How can a binder cover greasy side chains while satisfying the charges and backbone groups around them? That is the problem at this site, where tryptophan, leucine and valine lie among acidic and basic residues. The target is a response regulatory domain-containing protein from Candidatus Firestonebacteria, possibly just one domain of it, and the binder is a nanobody. All structures and binding outcomes here are computed, and none has been tested experimentally.

Target: MKTILVVDDEENIRQLYSEAFKEEGYNVLLAATGTEGLEMASKNTVDLIILDIRLPDIDGLSVLEKLSRDNKKEVPPVILNSAYSGYENNSNVWLAEKYLIKSGDLEELKNTVKKIVERK

Starting nanobody: QVQLQESGGGLVMTGGSLRLSCAVSGRTSSLYKIAWFRQAPGKEREFVSGMNWENGISYSADSVKDRFTISRDKTKNTVYLQMNSLKPEDTAVYYCAARDKDYYGLSPYRNAFQYWGQGTQVTVSS

In silico complex, binder last:
Amino acid sequence: MKTILVVDDEENIRQLYSEAFKEEGYNVLLAATGTEGLEMASKNTVDLIILDIRLPDIDGLSVLEKLSRDNKKEVPPVILNSAYSGYENNSNVWLAEKYLIKSGDLEELKNTVKKIVERK
Amino acid sequence: QVQLQESGGGLVMTGGSLRLSCAVSGRTSSLYKIAWFRQAPGKEREFVSGMNWENGISYSADSVKDRFTISRDKTKNTVYLQMNSLKPEDTAVYYCAARDKDYYGLSPYRNAFQYWGQGTQVTVSS
């Protein structure tokens, strides 16, 4: 069973994603802050991270950079999931597997997660 | 389907500059990321600098970000690594690597690239 970590400060998003990915057969971990996300990624076996950019403590682009520098632990692929376009020009985005705009239709997100966790 | 060929390596004095080239050929329409890696003797291959193939947004490792610049000539399908202020620690074989949009793997700090060049030697002398 693959484990997905959702890092998003909005409870409605965490609940929506948790229900959707549990229905797809994933184990789901939730974090409300960037620091909590980093801690959970360190303490758990995580196969993929869905990471919001705007977080209350440290922004998700900084979380992504910190995750990518930990060369003592395997770093899972990261999908950046933002309500906003425009962050695509930040160089830290290169570290992510994919950048997706939040949508009420989760099909693109679900398909992208499946492609990542079921390949290689 | 994609072939990568590095060139431009050589011997250079500390403080000098080199520009590496990576010629990209074959089916490039689905390329997503291209990057430079390097491997010094007895060490693991490490990421140096990378670029999104389509939009050109780049990222470089901290150890080189103030000294190395990745760039691209879209008309020639060639990617460059401009290396300035070279140090003996930069001595390594430098590899060009690329991946397609639908090639999903581990993080970019691990060996998640599908196409690799043969490498070019850079030697920085004191």
């Amino acid at each position: 069973m693959k484990t997905i970590l959702v890092v998003d400060d909005e409870e409605n998003i965490r609940q929506l994603y948790s229900e959707a990915f549990k229905e797809e057969g994933y184990n789901v971990l939730l974090a409300a802050t960037g620091t909590e996300g980093l801690e959970m990624a360190s303490k758990n076996t995580v196969d993929l991270i869905i990471l919001d950019i705007r977080l209350p403590d440290i922004d998700g682009l900084s979380v992504l950079e910190k995750l990518s520098r930990d060369n003592k632990k395997e770093v899972p692929p990261v999908i950046l999931n933002s309500a906003y376009s425009g962050y695509e020009n930040n160089s830290n985005v290169w570290l992510a597997e994919k950048y997706l705009i939040k949508s009420g239709d989760l099909e693109e997100l679900k398909n992208t997660v499946k492609k990542i966790v079921e390949r290689k | 389907q994609v072939q990568l060929q590095e060139s431009g390596g050589g011997l250079v004095m500390t403080g000098g500059s080199l520009r590496l080239s990576c010629a990209v050929s074959g089916r490039t329409s689905s390329l997503y990321k291209i990057a430079w890696f390097r491997q010094a003797p007895g060490k693991e291959r490490e990421f140096v600098s990378g670029m999104n193939w389509e939009n050109g947004i780049s990222y470089s490792a901290d150890s080189v970000k103030d000294r190395f610049t990745i760039s691209r000539d879209k008309t020639k399908n060639t990617v460059y690594l401009q290396m300035n202020s070279l140090k003996p620690e930069d001595t390594a074989v430098y590899y060009c690597a690329a991946r397609d949009k639908d090639y999903y793997g581990l993080s970019p700090y691990r060996n998640a690239f599908q196409y690799w060049g043969q490498g070019t030697q850079v030697t920085v002398s004191s």

Numbering runs sequentially along each chain, without an antibody scheme. Initially, binder K33, A35, F47, Y59 and F113 surround target W94, while binder D62 and R99 form salt bridges with target R69 and E97. Each mutant is compared with the reference, the best design so far.

Q: What does G50L/S107N do? Binder G50 in CDR2 grazes target W94, and S107 in CDR3 grazes target V75.

A: The calculation strongly disfavors it. No reliable pose emerges, so any reason is a guess, but leucine may need more room than glycine leaves.

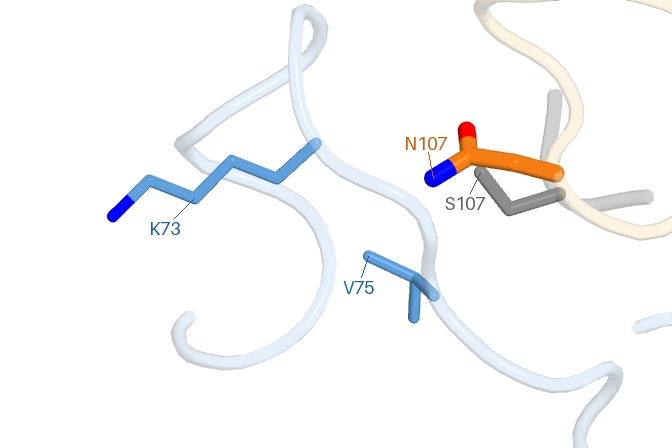
S107N near target K73 and V75, with the old side chain gray, the new one orange and target residues blue. Dashes in these pictures mark polar contacts in a single prediction; the discussion ignores those that don't recur across predictions.

Q: How does K33F/Y103E fare? Binder K33 in CDR1 lies against target W94 and hydrogen-bonds to the backbone of W94 and A96; Y103 in CDR3 brushes target E97.

A: It is predicted to bind far more weakly, with no trustworthy pose. Phenylalanine cannot make lysine's side-chain hydrogen bonds, and glutamate might repel E97.

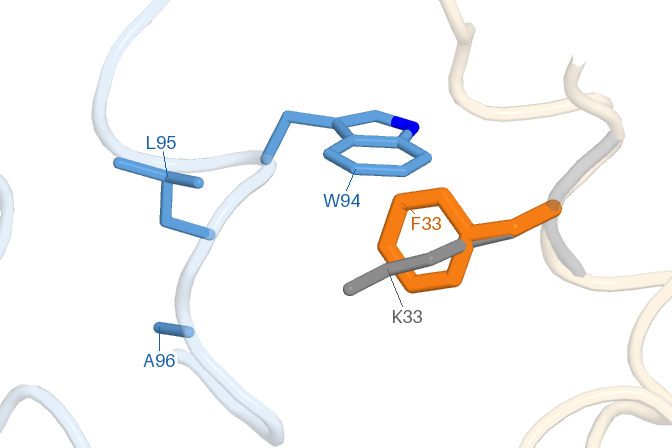
K33F laid onto the earlier pose, with target W94, L95 and A96.

Q: What about G50A/Y104H? Binder G50 just reaches target W94, while Y104 in CDR3 rests against target E97, K115, I116 and R119.

A: This pair is heavily disfavored by the calculation, and its placement is uncertain. Histidine may cover that patch poorly, or even a methyl group may crowd position 50.

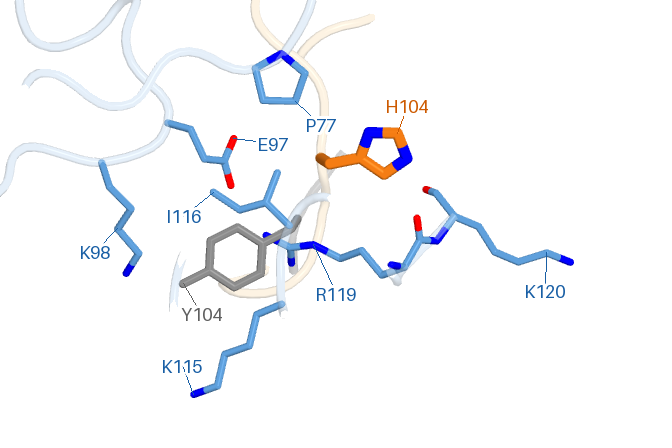
Y104H with target E97, K115, I116 and R119.

Q: And A35L/Y103F? Binder A35 in CDR1 sits against target W94, and Y103 lightly touches target E97.

A: Predicted binding is much weaker, without a dependable pose. Leucine could crowd the tryptophan, though the missing tyrosine hydroxyl may also matter.

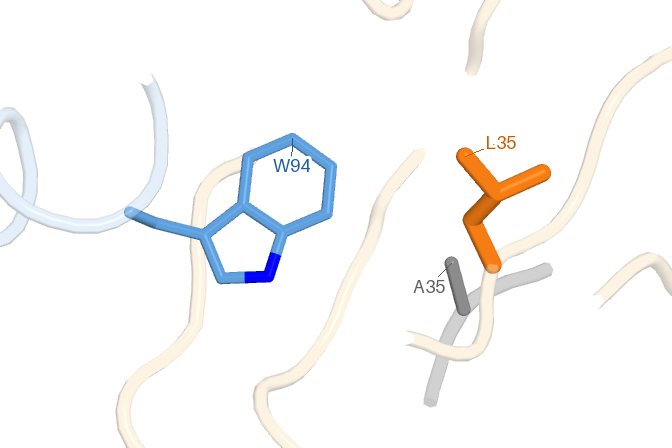
A35L beside target W94.

Q: What follows from D102K/S107L in CDR3? Binder D102 has no lasting target contact, and S107 skims target V75.

A: The mutant is predicted to bind more weakly. K102 grazes target R119, and L107 finds no stable partner. Binder A35, Y104 and Y109 lose their packing on target W94, K115 and L95, respectively, suggesting a less snug fit.

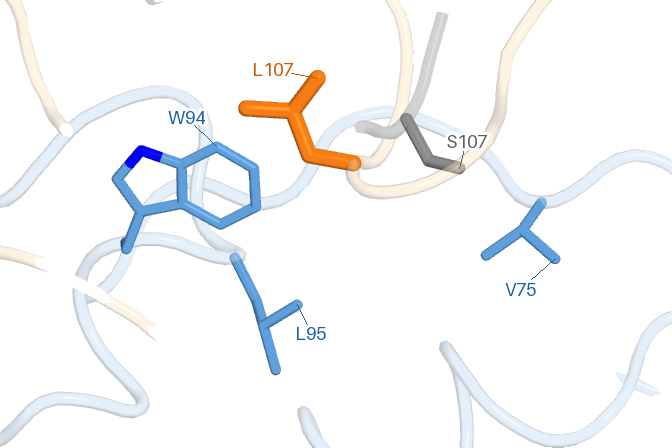
S107L with target V75, W94 and L95.

Q: How does M51R/R110H compare? Binder M51 in CDR2 hydrogen-bonds through its backbone to target W94, and R110 in CDR3 brushes target K73.

A: Predicted binding is essentially unchanged, so the starting design remains the reference. R51 keeps the bond, as a backbone interaction allows. H110 has no steady contact, and binder Y109 leaves target L95.

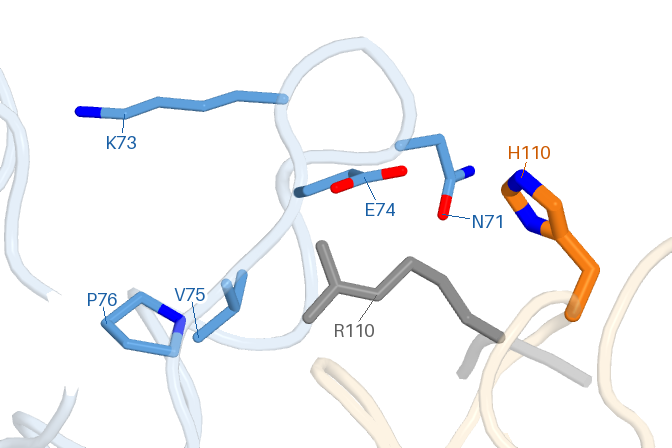
R110H near target K73, E74 and V75.

Q: What happens with Y32S/L106P? Binder Y32 in CDR1 hydrogen-bonds to the backbone of target E97; L106 in CDR3 has no regular partner.

A: The calculation favors it, and it becomes the reference. S32 gives up the bond, P106 only grazes target R119, and binder Y59 leaves target N92. These contacts do not explain the gain, although proline might helpfully restrict the loop.

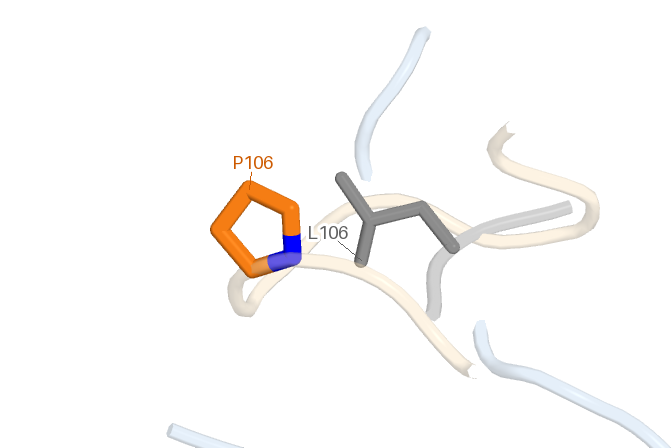
L106P with the old binder laid onto the new pose and no target residue close enough to draw.

Q: What does S107P/P108L do in CDR3? Binder S107 now lacks a steady contact, and P108 skims target E74 and V75.

A: It is predicted to bind more tightly, and both edits carry forward. The pose shifts: P107 settles against target W94 and L95, and L108 against target S68 and L95. Binder Y59 regains a hydrogen bond to target E65, and the backbone of binder G105 bonds to target E97. Together, the edits probably bury the greasy patch better.

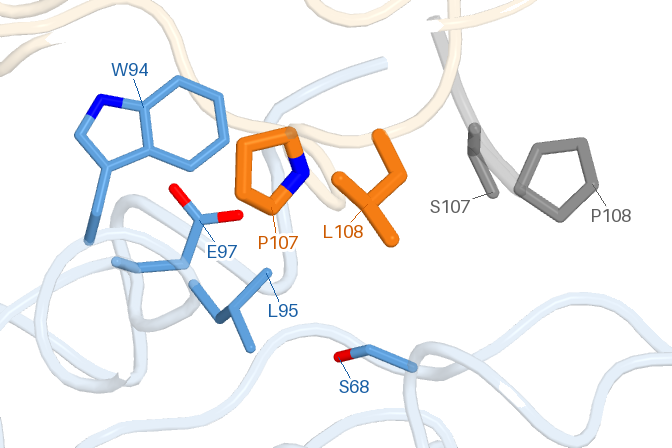
S107P/P108L with target S68, W94, L95 and E97, the old binder laid onto the new pose.

Q: How about Y104N/P106G? Binder Y104 spans target E97, K115, I116 and R119, and P106 now rests on target V75 and P77.

A: Much weaker binding is predicted. N104 keeps only R119, and G106 loses its partners. The pose moves, making some new contacts but separating binder G105 from target E97 and binder P107 from target W94 and L95. Smaller residues and a looser loop likely share the blame.

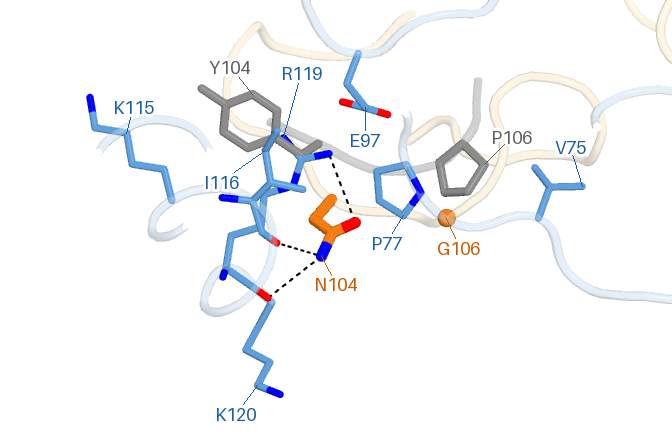
Y104N/P106G with target V75, P77, E97, K115, I116 and R119.

Q: Where does S58Y/P107L lead? Binder S58 in CDR2 brushes target S91, while P107 lies against target W94 and L95.

A: The calculation disfavors it by a wide margin. Both new residues keep those contacts, and binder N52 reaches W94. However, binder A35 and M51 lose their contacts with W94, and K33 its bond to target A96. Proline's shape may matter beyond its greasiness, though Y58 could also disturb the fit.

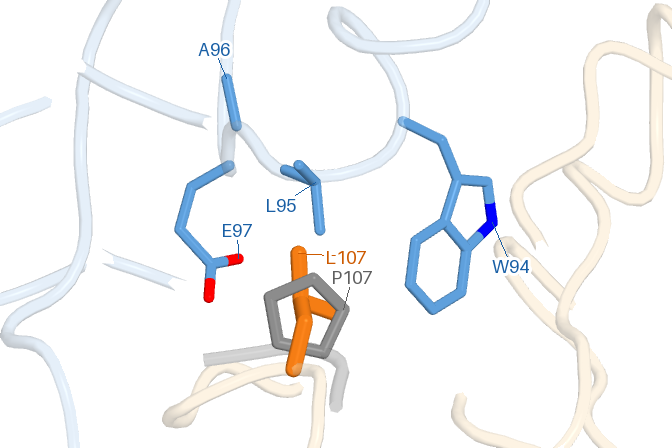
P107L with target W94, L95, A96 and E97.

Q: What comes of I34M/I57L? Binder I34 in CDR1 grazes target W94, and I57 in CDR2 leans on target N89 and S91.

A: Tighter binding is predicted, making this the reference. M34 still only grazes W94, while L57 covers target N89, V93 and W94. Binder N52 gains a hydrogen bond to W94 and Y59 packs against S91, although A35 leaves W94. Leucine's branching may suit this surface, but neither edit is tried alone.

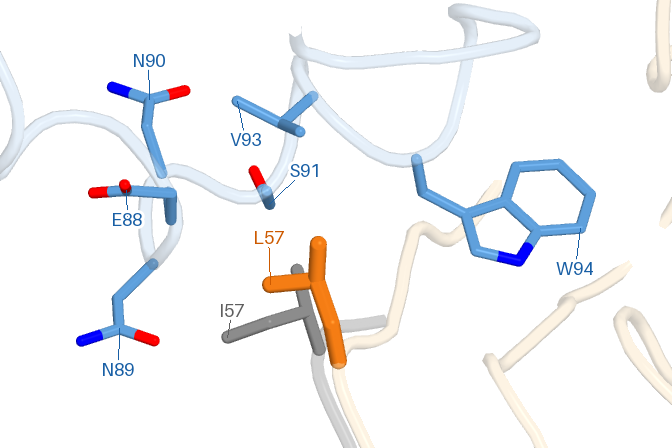
I57L with target N89, S91, V93 and W94.

Q: How does S58T/Y109S fare? Binder S58 skims target S91; Y109 in CDR3 now lies along target E74 and V75, hydrogen-bonding to the V75 backbone.

A: It is disfavored by the calculation. T58 still skims S91, but S109 holds nothing, probably being too short. Binder M51 and N52 also lose their bonds to target W94, and P106 leaves V75.

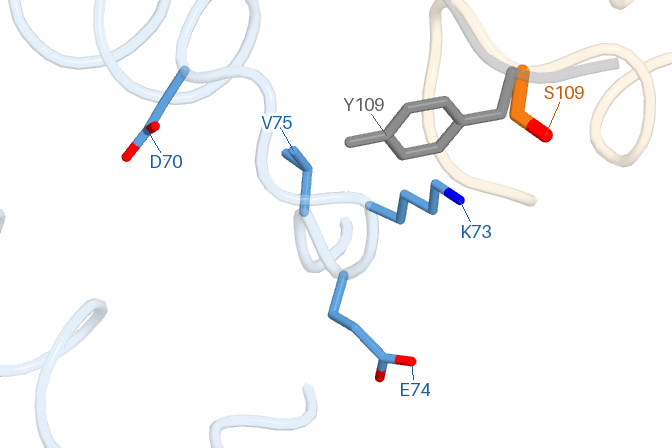
Y109S near target K73, E74 and V75.

Q: What about P106V/L108V? Binder P106 covers target V75 and P77, and L108 covers target S68 and L95.

A: This mutant is predicted to bind more weakly. V106 keeps both partners, but V108 only brushes target W94 and L95, suggesting insufficient reach. Binder L57 replaces Y59 against target S91, and binder Y104 leaves target R119.

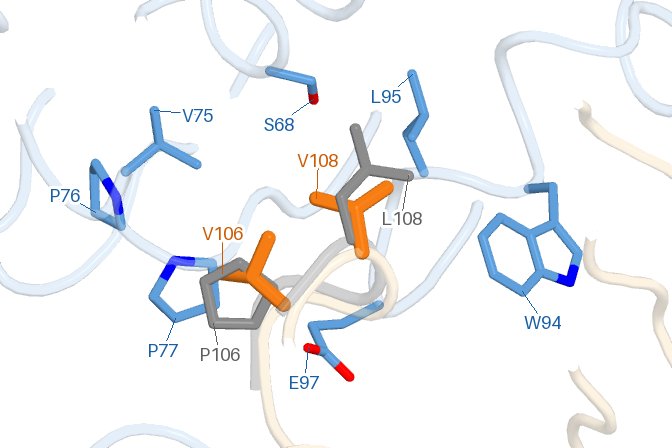
P106V/L108V with target S68, V75, P77, W94 and L95.

Q: And P106I/P107S? These binder prolines rest on target V75 and P77, and on W94 and L95, respectively.

A: Predicted binding weakens sharply. I106 retains only V75, and S107 only W94. Binder Y109 loses its packing on target E74 and its bond to V75, and binder N52 its bond to W94. The prolines plausibly hold CDR3 in a shape that also positions its other residues.

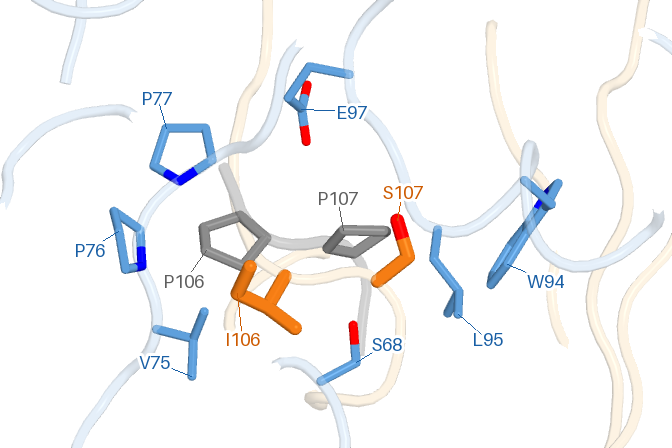
P106I/P107S with target V75, P77, W94 and L95.

Q: What does S58T/G105H do? Binder S58 grazes target S91, and G105 in CDR3 hydrogen-bonds through its backbone to target E97.

A: The calculation disfavors it. T58 still grazes S91, while H105 merely brushes target E74 and E97. Binder Y104 gains a bond to target R119, Y109 trades its E74 packing and V75 bond for the target R69 backbone, and N52 loses its bond to target W94. The loop may need glycine here, although S58T appears in both this mutant and an earlier disfavored one.

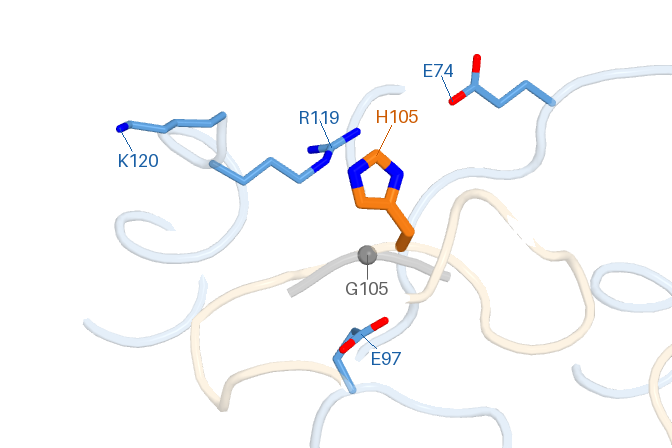
G105H with target E74, E97 and R119.

The best design overall carries Y32S/I34M/I57L/L106P/S107P/P108L. It is predicted to bind far more tightly than the start, with a confidently modeled interface.

Final nanobody: QVQLQESGGGLVMTGGSLRLSCAVSGRTSSLSKMAWFRQAPGKEREFVSGMNWENGLSYSADSVKDRFTISRDKTKNTVYLQMNSLKPEDTAVYYCAARDKDYYGPPLYRNAFQYWGQGTQVTVSS

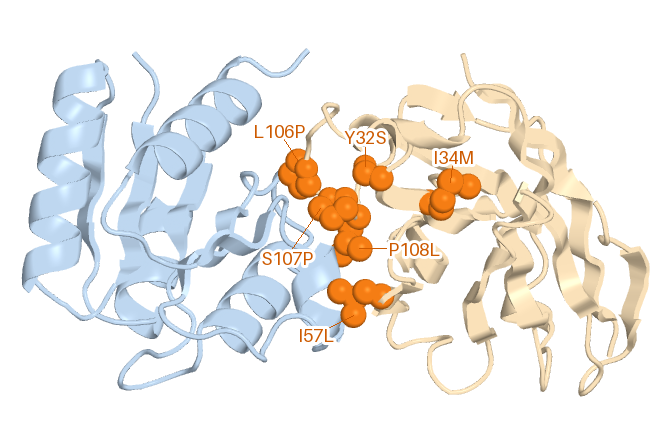
The final complex, with the target pale blue, the binder pale orange and side chains that differ from the start as orange spheres.

The predictions favor enclosing target W94 and L95 with nonpolar and aromatic side chains: binder F47, L57, Y59, P107, L108 and F113. Hydrogen bonds from binder K33, N52 and the backbone at 51 complete that center. Around it, they favor proline at 106 against target V75 and P77, glycine at 105 bonding to target E97, and tyrosines at 104 and 109 covering the flanks. The salt bridges from binder D62 to target R69 and binder R99 to target E97 persist, though neither is probed directly.

Because the edits come in pairs, the cautions for individual positions are inferences. The predictions argue against adding bulk at binder 35, 50, 58 or 105, replacing K33, Y103 or the prolines at 106 and 107, and shortening the side chains at 104, 108 or 109.